# Mutating a minibinder against a universal stress protein

The surface this binder covers on a universal stress protein from Burkholderiales spans a hydrophobic strand, the loop after it, and a neighbouring loop and helix rich in aromatic residues. Charged side chains line one edge.

The target sequence: MFRHILVPLDGSATAERGLQQAIRLATAHPSSILLLHVIDDFPTMREFASYELLAQEQEARANVPAAMLAAAVQQAAQAGVTAASRVAFAVLDLPDTIVDIASKEHCELIVLGTHGRRGLARAVIGSVAEGVARRSPVPVMLVPPAAGTVAETATAGRPPAHRSIA

The starting binder, a helical protein of 66 residues: MTPKEMVLLYGASVLEQLEDEPTEEEREEIRRALREAAERGDPETLREAMRFFSEMQERLKRRRRQ

Modelled complex:
Amino acid sequence: MFRHILVPLDGSATAERGLQQAIRLATAHPSSILLLHVIDDFPTMREFASYELLAQEQEARANVPAAMLAAAVQQAAQAGVTAASRVAFAVLDLPDTIVDIASKEHCELIVLGTHGRRGLARAVIGSVAEGVARRSPVPVMLVPPAAGTVAETATAGRPPAHRSIA
Amino acid sequence: MTPKEMVLLYGASVLEQLEDEPTEEEREEIRRALREAAERGDPETLREAMRFFSEMQERLKRRRRQ
């Protein structure tokens, strides 16, 4: 049984579906959930050239991840599932960061959506999900998007203007 | 998250995620920068720490490329 489940979150609908699936697993087989958000965009800190302006912008951006993680913890709690949250920076890349944290936190399962926030809709599986699945020393559950929430692959591959002229 | 918290989180992420990759000297330098940022927290110290952690990240990326 999976006693400690890692759920990476990035604010996307597919990540939210991953969270919901992890909560269902944890209620069926008592488990704890570690909610993880990884910051992979460093350019806002690169120069630190205007400390006061950067501080204000970073606080506004930092509140978005905090609110997302707090809501996710609350969702787990409403289902009677123990959850904690964590934020980290990607040092090398996002899949390595997720796998490294899963290992160091002794997670036995990683549950994540097949597509991330960047929405490379033409790919069947996003590069982060593929990278985690390939590198993970523990089982990985990939949760696809709900039907109709992401542009269908066929729609993304067809020029909609020629069919959708209104 | 405040600028101090961001800097400390970034440095801790570098130290934690590259635990076996940095030399002993590099690890000690990262720890020293973390201690100074945590204690002083002034804008100049935070800028220095951010430059240092960013440079360390780039150095380690270069080391991993085949």
């Amino acid at each position: 049984m999976f006693r400690h489940i890692l759920v990476p979150l990035d604010g996307s609908a597919t990540a939210e579906r991953g969270l919901q699936q992890a909560i269902r697993l944890a209620t069926a087989h008592p488990s704890s959930i570690l909610l993880l958000h990884v910051i992979d965009d460093f350019p806002t800190m690169r120069e630190f050239a205007s400390y006061e302006l950067l501080a204000q912008e970073q606080e506004a951006r930092a509140n978005v991840p905090a609110a997302m993680l707090a809501a996710a913890v609350q969702q787990a709690a409403q289902a009677g599932v123990t959850a904690a949250s964590r934020v980290a920076f990607a040092v090398l890349d996002l899949p390595d960061t997720i796998v490294d944290i899963a290992s160091k936190e002794h997670c036995e399962l990683i549950v994540l959506g097949t597509h991330g926030r960047r929405g490379l809709a033409r790919a069947v599986i996003g590069s982060v999900a593929e990278g985690v699945a390939r590198r993970s020393p523990v089982p990985v559950m990939l949760v696809p998007p709900a039907a109709g929430t992401v542009a269908e692959t066929a729609t993304a591959g067809r020029p909609p203007a020629h069919r959708s002229i209104a | 998250m405040t600028p101090k918290e961001m800097v400390l989180l970034y440095g801790a992420s570098v130290l934690e995620q590259l635990e076996d990759e940095p030399t002993e000297e590099e690890r000690e330098e990262i720890r020293r920068a973390l201690r100074e940022a945590a204690e002083r927290g002034d804008p100049e110290t935070l800028r220095e720490a951010m430059r240092f952690f960013s440079e360390m990240q780039e150095r380690l990326k270069r080391r991993r490329r085949q």

The binder meets the target mainly through its first and third helices. All structures and binding outcomes here are computed predictions, not experimental observations. Each design mutates the best binder so far, called the parent sequence, and is compared with it.

## Proline in place of Val7

Would you expect proline in place of Val7 to destabilise the complex? Yes, the complex is likely destabilised, and severely. Val7 makes no steady target contact, yet the mutant has no reliable modelled placement. Proline probably disrupts the first helix, which carries much of the interface.

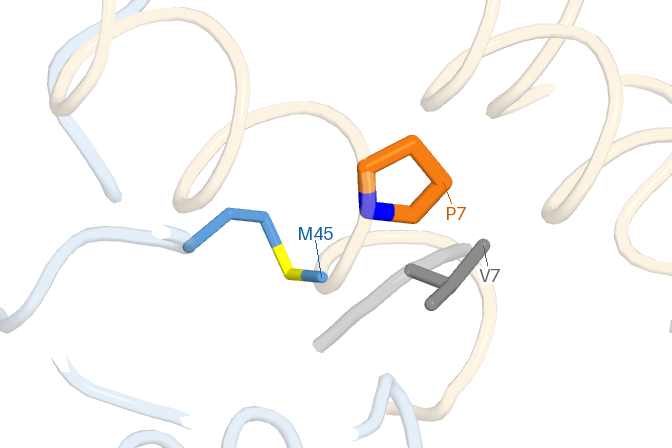
Proline (orange) in place of Val7 (gray), with target Met45 (blue). Each close-up shows one of several predicted models, with close polar atoms joined by dashes; the description keeps to bonds found in a majority of the models.

## Alanine in place of Met50

Does alanine in place of Met50 render the binder less effective? Yes, it is predicted to be far less effective. Met50 reaches from the third helix to target Phe42 and Met45. Alanine is presumably too short to cover this hydrophobic patch, and no convincing complex emerges.

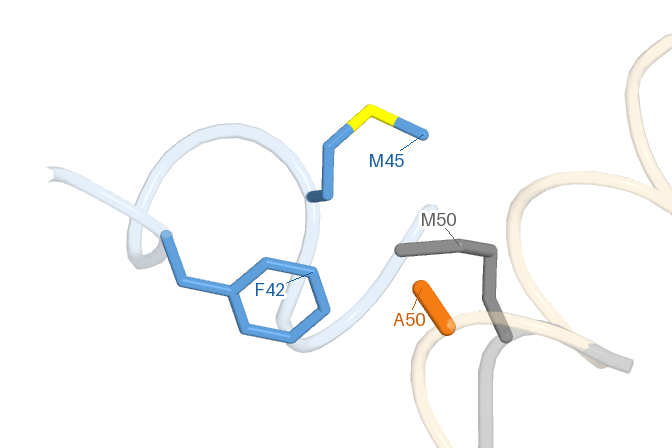
Alanine in place of Met50, overlaid on the parent structure, with target Phe42 and Met45.

## Arg1, Ile6, Tyr7 and Leu50 together

Any binding penalty from arginine in place of Met1, isoleucine in place of Met6, tyrosine in place of Val7 and leucine in place of Met50? Yes, a large predicted penalty. In the parent sequence, Met1 touches target Ala62, Met6 meets target Gln58 and Phe89, and Met50 covers its patch. The mutant cannot be placed reliably, and no single mutation can be blamed.

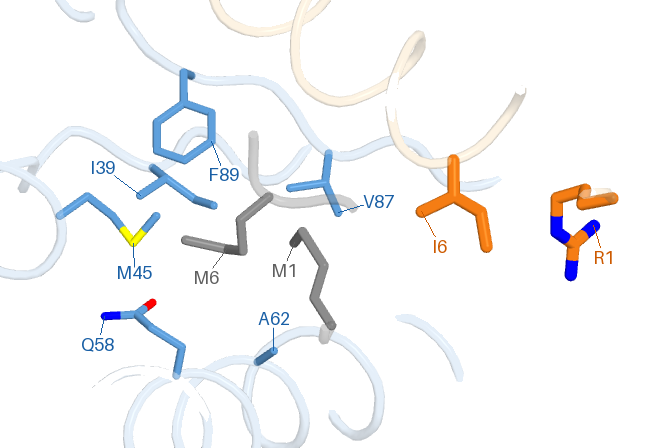
Isoleucine in place of Met6 and arginine in place of Met1, overlaid on the parent structure near target Gln58, Ala62 and Phe89.

## Phe18, Tyr21, Tyr50 and Leu52 together

With phenylalanine in place of Leu18, tyrosine in place of both Glu21 and Met50, and leucine in place of Phe52, does the binder hold on any differently? Yes, it is predicted to hold on far better.

Tyr50 rests against target Pro43, Met45 and Phe48 and hydrogen-bonds to that proline's backbone. Phe18 keeps leucine's contacts with target Val91 and Leu92, while positions 21 and 52 make no steady contact. Binder Pro3 and Met6 gain packing against target Phe48, though Gln57 loses a hydrogen bond to target Ala90. Tyr50, offering both a ring and a hydroxyl, is a plausible contributor, but its effect is not isolated. This design becomes the parent sequence.

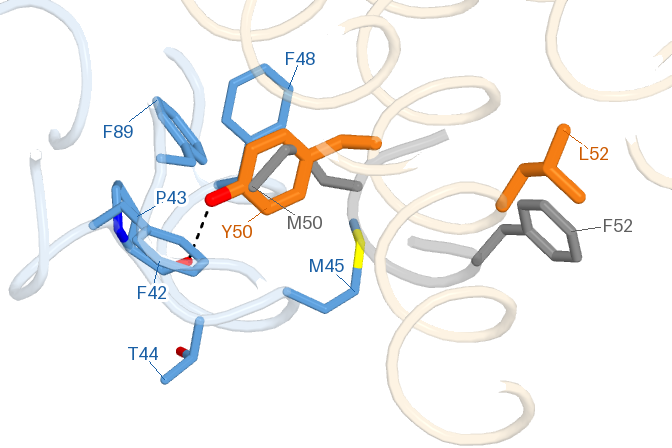
Tyrosine in place of Met50 and leucine in place of Phe52, with target Pro43, Met45 and Phe48.

## Isoleucine in place of Ser54

What does isoleucine in place of Ser54 do to binding? It greatly weakens predicted binding. Serine only grazes target Met45, whereas isoleucine packs against it, so the contacts do not explain the loss. A bulky, branched side chain may fit poorly one helical turn from binder Tyr50.

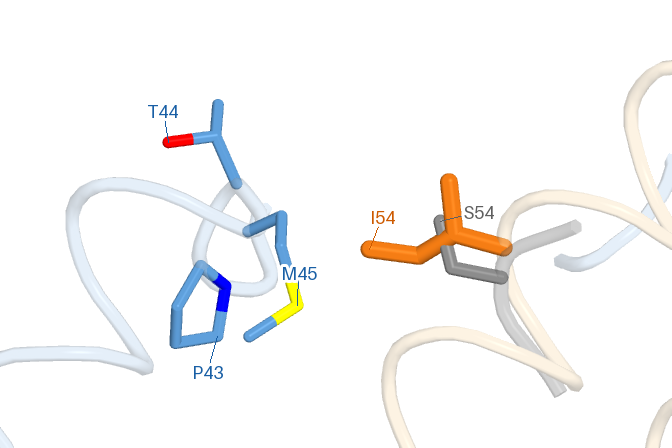
Isoleucine in place of Ser54, with target Pro43, Thr44 and Met45.

## Proline in place of Glu24

Would you expect proline in place of Glu24 to destabilise the complex? Yes, the complex is likely destabilised. Neither residue steadily contacts the target from this second-helix position, and binder Lys61 even gains packing against target Leu92. The cause may lie within the binder's own fold.

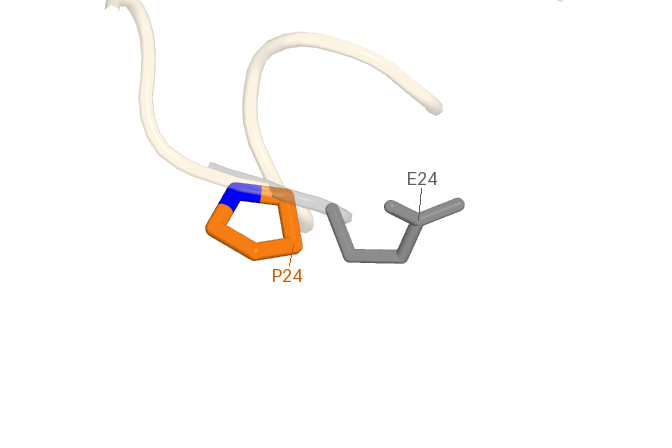
Proline in place of Glu24, with no target residue nearby.

## Phe10, Ala17, Glu47 and Phe50 together

Is the binder less effective with phenylalanine in place of both Tyr10 and Tyr50, alanine in place of Gln17 and glutamate in place of Arg47? Yes, far less effective in the prediction, with no dependable binding arrangement. Gln17 normally hydrogen-bonds to target Thr97 and the backbone of target Phe89, Val91 and Leu92. Alanine's side chain cannot do this, and Phe50 lacks tyrosine's hydroxyl, so lost hydrogen bonds may contribute.

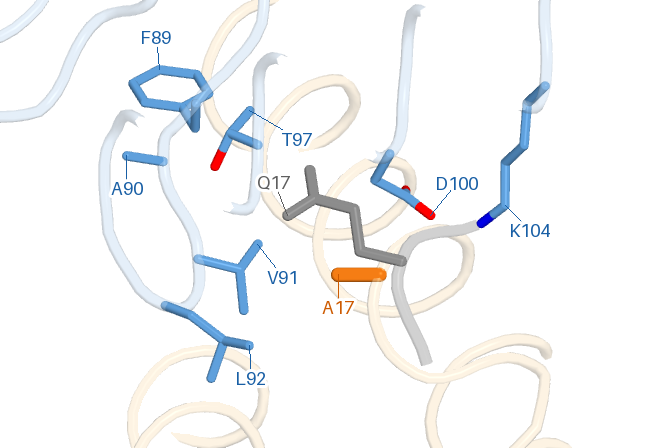
Alanine in place of Gln17, with target Phe89, Val91, Leu92 and Thr97.

## Tryptophan in place of Tyr50

Any binding penalty from tryptophan in place of Tyr50? Yes, a penalty is predicted. Tryptophan keeps the hydrogen bond to target Pro43 and adds packing against target Phe42 and Phe89. However, binder Gln17 loses its contacts with target Val91, and binder Glu19 its salt bridge to target Lys104. The larger ring may shift the binder at the expense of distant contacts.

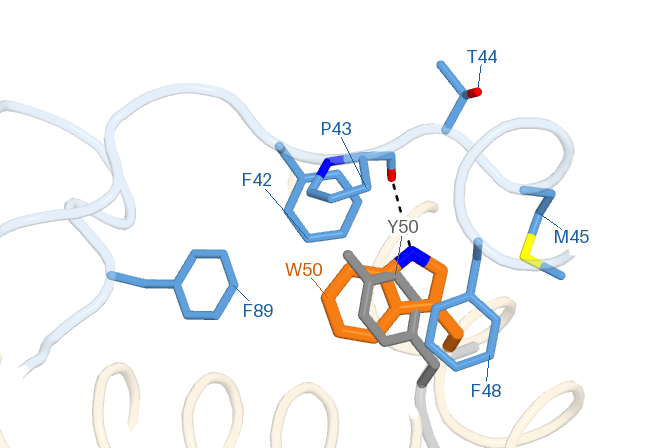
Tryptophan in place of Tyr50, with target Phe42, Pro43, Phe48 and Phe89.

## Arg1, Leu6, Pro17 and Trp61 together

With arginine in place of Met1, leucine in place of Met6, proline in place of Gln17 and tryptophan in place of Lys61, does the binder hold on any differently? Yes, its predicted hold is far weaker, and its position becomes uncertain. Proline cannot supply Gln17's hydrogen bonds and may distort the first helix, although the other mutations could also matter.

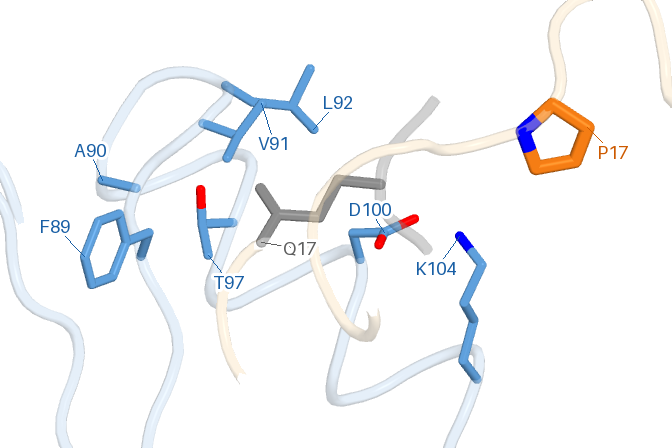
Proline in place of Gln17, overlaid on the parent structure, with target Val91, Leu92 and Thr97.

## Ser3, Asp16, Ser19 and Trp43 together

What do serine in place of both Pro3 and Glu19, aspartate in place of Glu16 and tryptophan in place of binder Pro43 do to binding? They sharply weaken predicted binding, leaving no trustworthy placement. In the parent sequence, Pro3 lies against target Phe48 and Tyr51, while Glu16 and Glu19 form salt bridges with target Arg86 and Lys104 respectively. Aspartate has less reach and serine no charge, so both bridges may suffer.

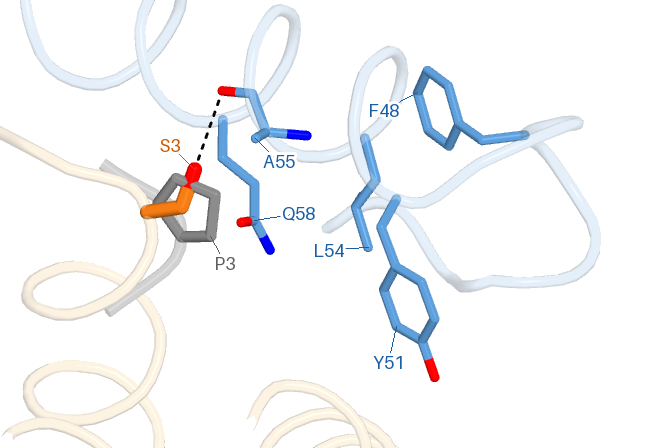
Serine in place of Pro3, with target Phe48 and Tyr51.

## Glutamine in place of Glu19

Would you expect glutamine in place of Glu19 to destabilise the complex? Yes, it is likely much less stable. This loop position loses its salt bridge to target Lys104 and finds no other steady contact. Since glutamine is similar in size but neutral, the negative charge appears to be what counts.

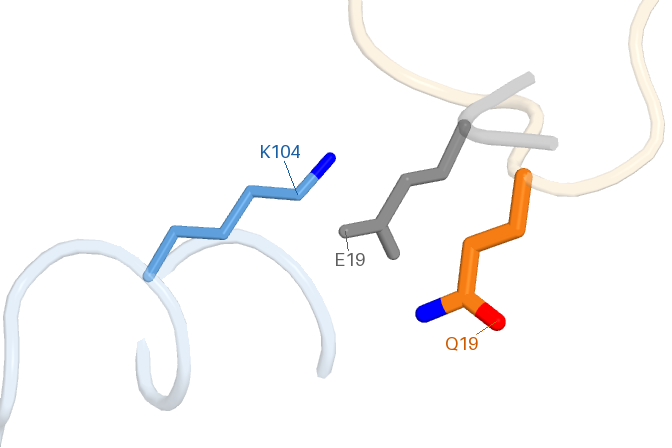
Glutamine in place of Glu19, with target Lys104.

## Isoleucine in place of Pro22

Does isoleucine in place of Pro22 render the binder less effective? No, it is predicted to be far more effective. Neither residue makes steady target contact, and new packing between binder Ser13 and target Val91 hardly explains so large a gain. Replacing proline in this loop may let the first helix settle better. The mutation joins the parent sequence.

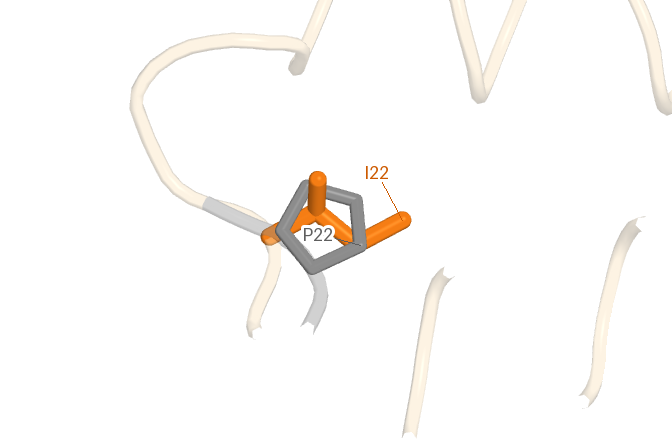
Isoleucine in place of Pro22, with no target residue nearby.

## Glu3, Lys9, Gln19 and Glu47 together

Any binding penalty from glutamate in place of both Pro3 and Arg47, lysine in place of Leu9 and glutamine in place of Glu19? Yes, a heavy predicted penalty, with no well-defined complex. Lysine puts a charge where Leu9 covers hydrophobic target Val87, Ala88 and Phe89, and both glutamates replace residues touching target Phe48. Gln19 is also costly alone in the earlier parent sequence.

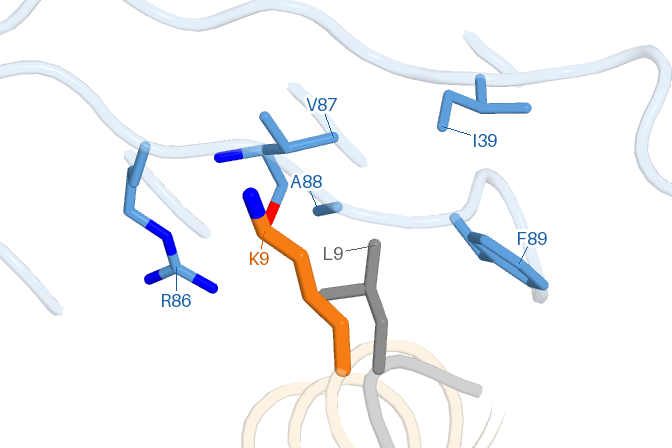
Lysine in place of Leu9, overlaid on the parent structure, with target Val87, Ala88 and Phe89.

## Leucine in place of Val14

If we put leucine in place of Val14, does the binder hold on any differently? Not really; predicted binding is about the same. Both side chains reach target Val91 from the first helix, suggesting room for either. The parent sequence keeps valine.

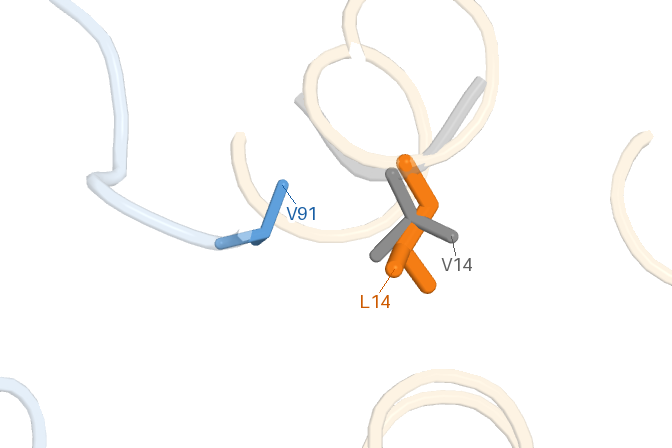
Leucine in place of Val14, with target Val91.

## Ala1, Leu51, Leu61 and Gln64 together

What do alanine in place of Met1, leucine in place of both Arg51 and Lys61, and glutamine in place of Arg64 do to binding? They greatly weaken modelled binding. Ala1 only brushes target Ala62, and Leu51 loses arginine's packing against target Met45. Gln64 gives up a salt bridge to target Asp96 and most contact with target Leu92, while position 61 stays marginal. These losses may add up.

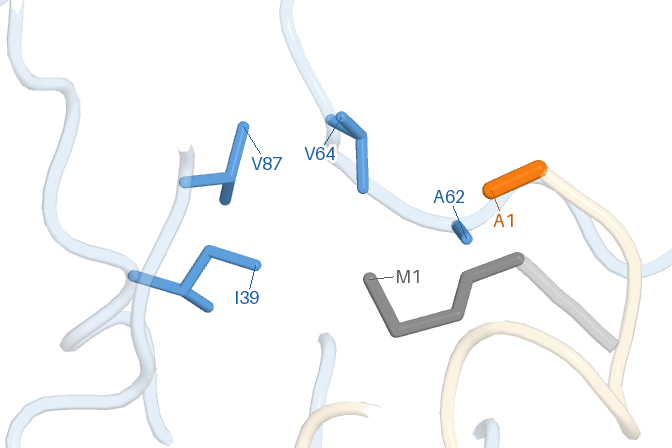
Alanine in place of Met1, with target Ile39, Ala62 and Val87.

## Ala1, Lys17, Tyr46 and Ile57 together

Would you expect alanine in place of Met1, lysine in place of Gln17, tyrosine in place of Leu46 and isoleucine in place of Gln57 to destabilise the complex? Yes, severe destabilisation is predicted, and the binder's placement is unresolved. Both glutamines hydrogen-bond to the backbone of target Val91, a role their replacements probably fill poorly. Tyrosine may also crowd target Phe48, which Leu46 touches.

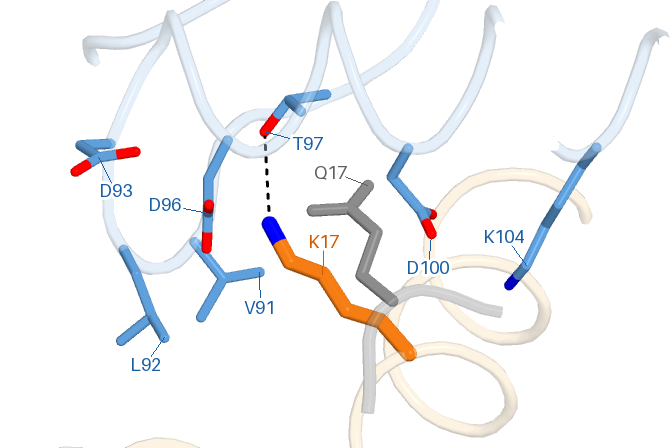
Lysine in place of Gln17, with target Val91, Leu92 and Thr97.

## Glu9, Ala17, Gly19 and Glu47 together

Is the binder less effective with glutamate in place of both Leu9 and Arg47, alanine in place of Gln17 and glycine in place of Glu19? Yes, it is expected to be far less effective. Glu9 trades hydrophobic packing for a salt bridge with target Arg86, and position 47 shifts to target Met45 and Tyr51. These new contacts apparently cannot offset losses that include Gln17's hydrogen bonds and Glu19's salt bridge.

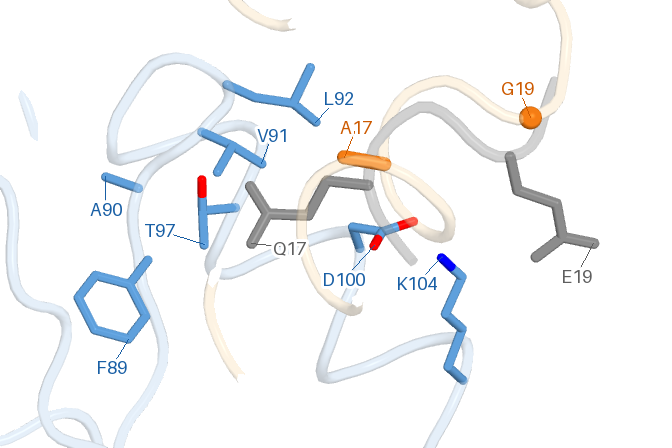
Alanine in place of Gln17 and glycine in place of Glu19, with target Leu92, Thr97 and Lys104.

## Ile14, Leu18, Glu43 and Leu64 together

Any binding penalty from isoleucine in place of Val14, leucine in place of both Phe18 and Arg64, and glutamate in place of binder Pro43? Yes, a large computed penalty. Positions 14 and 18 keep their hydrophobic partners, and Glu43 makes no steady contact. Leu64 loses the salt bridge to target Asp96, and binder Met1, Pro3 and Met6 lose packing. Either loss could contribute.

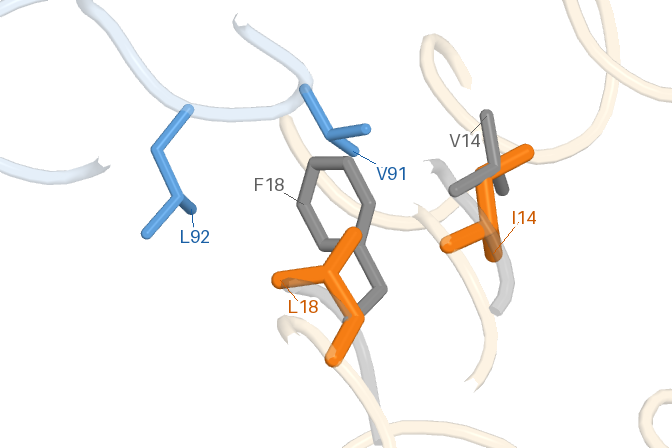
Leucine in place of Phe18 and isoleucine in place of Val14, with target Val91 and Leu92.

## What this target wants from a binder

The best design carries Phe18, Tyr21, Ile22, Tyr50 and Leu52, and is predicted to bind far better than the starting binder, with a confidently modelled interface.

Its sequence: MTPKEMVLLYGASVLEQFEDYITEEEREEIRRALREAAERGDPETLREAYRLFSEMQERLKRRRRQ

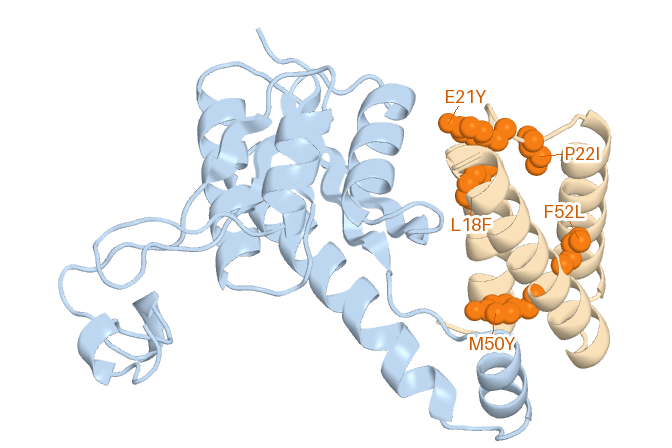
The final complex, with the target pale blue, the binder pale orange and the mutated side chains as orange spheres.

The predictions favor a first helix that covers the target from Val87 to Leu92 with hydrophobic or aromatic side chains at binder positions 6, 9, 10, 14 and 18. Binder Ser13, Gln17 and Gln57 add hydrogen bonds to that stretch's backbone. At binder position 50, tyrosine is favored over tryptophan against target Pro43, Met45 and Phe48.

Around the edge, the predictions favor complementary charges. The clearest case is binder Glu19 with target Lys104; Glu16 with target Arg86 and Arg64 with target Asp96 are tested only in combinations. Residues outside the interface matter too, with isoleucine preferred to proline at binder position 22.

They argue against proline at binder positions 7 and 24, alanine at 50, isoleucine at 54 and a neutral residue at 19. Every design that replaces Gln17 also fares badly, though always alongside other mutations.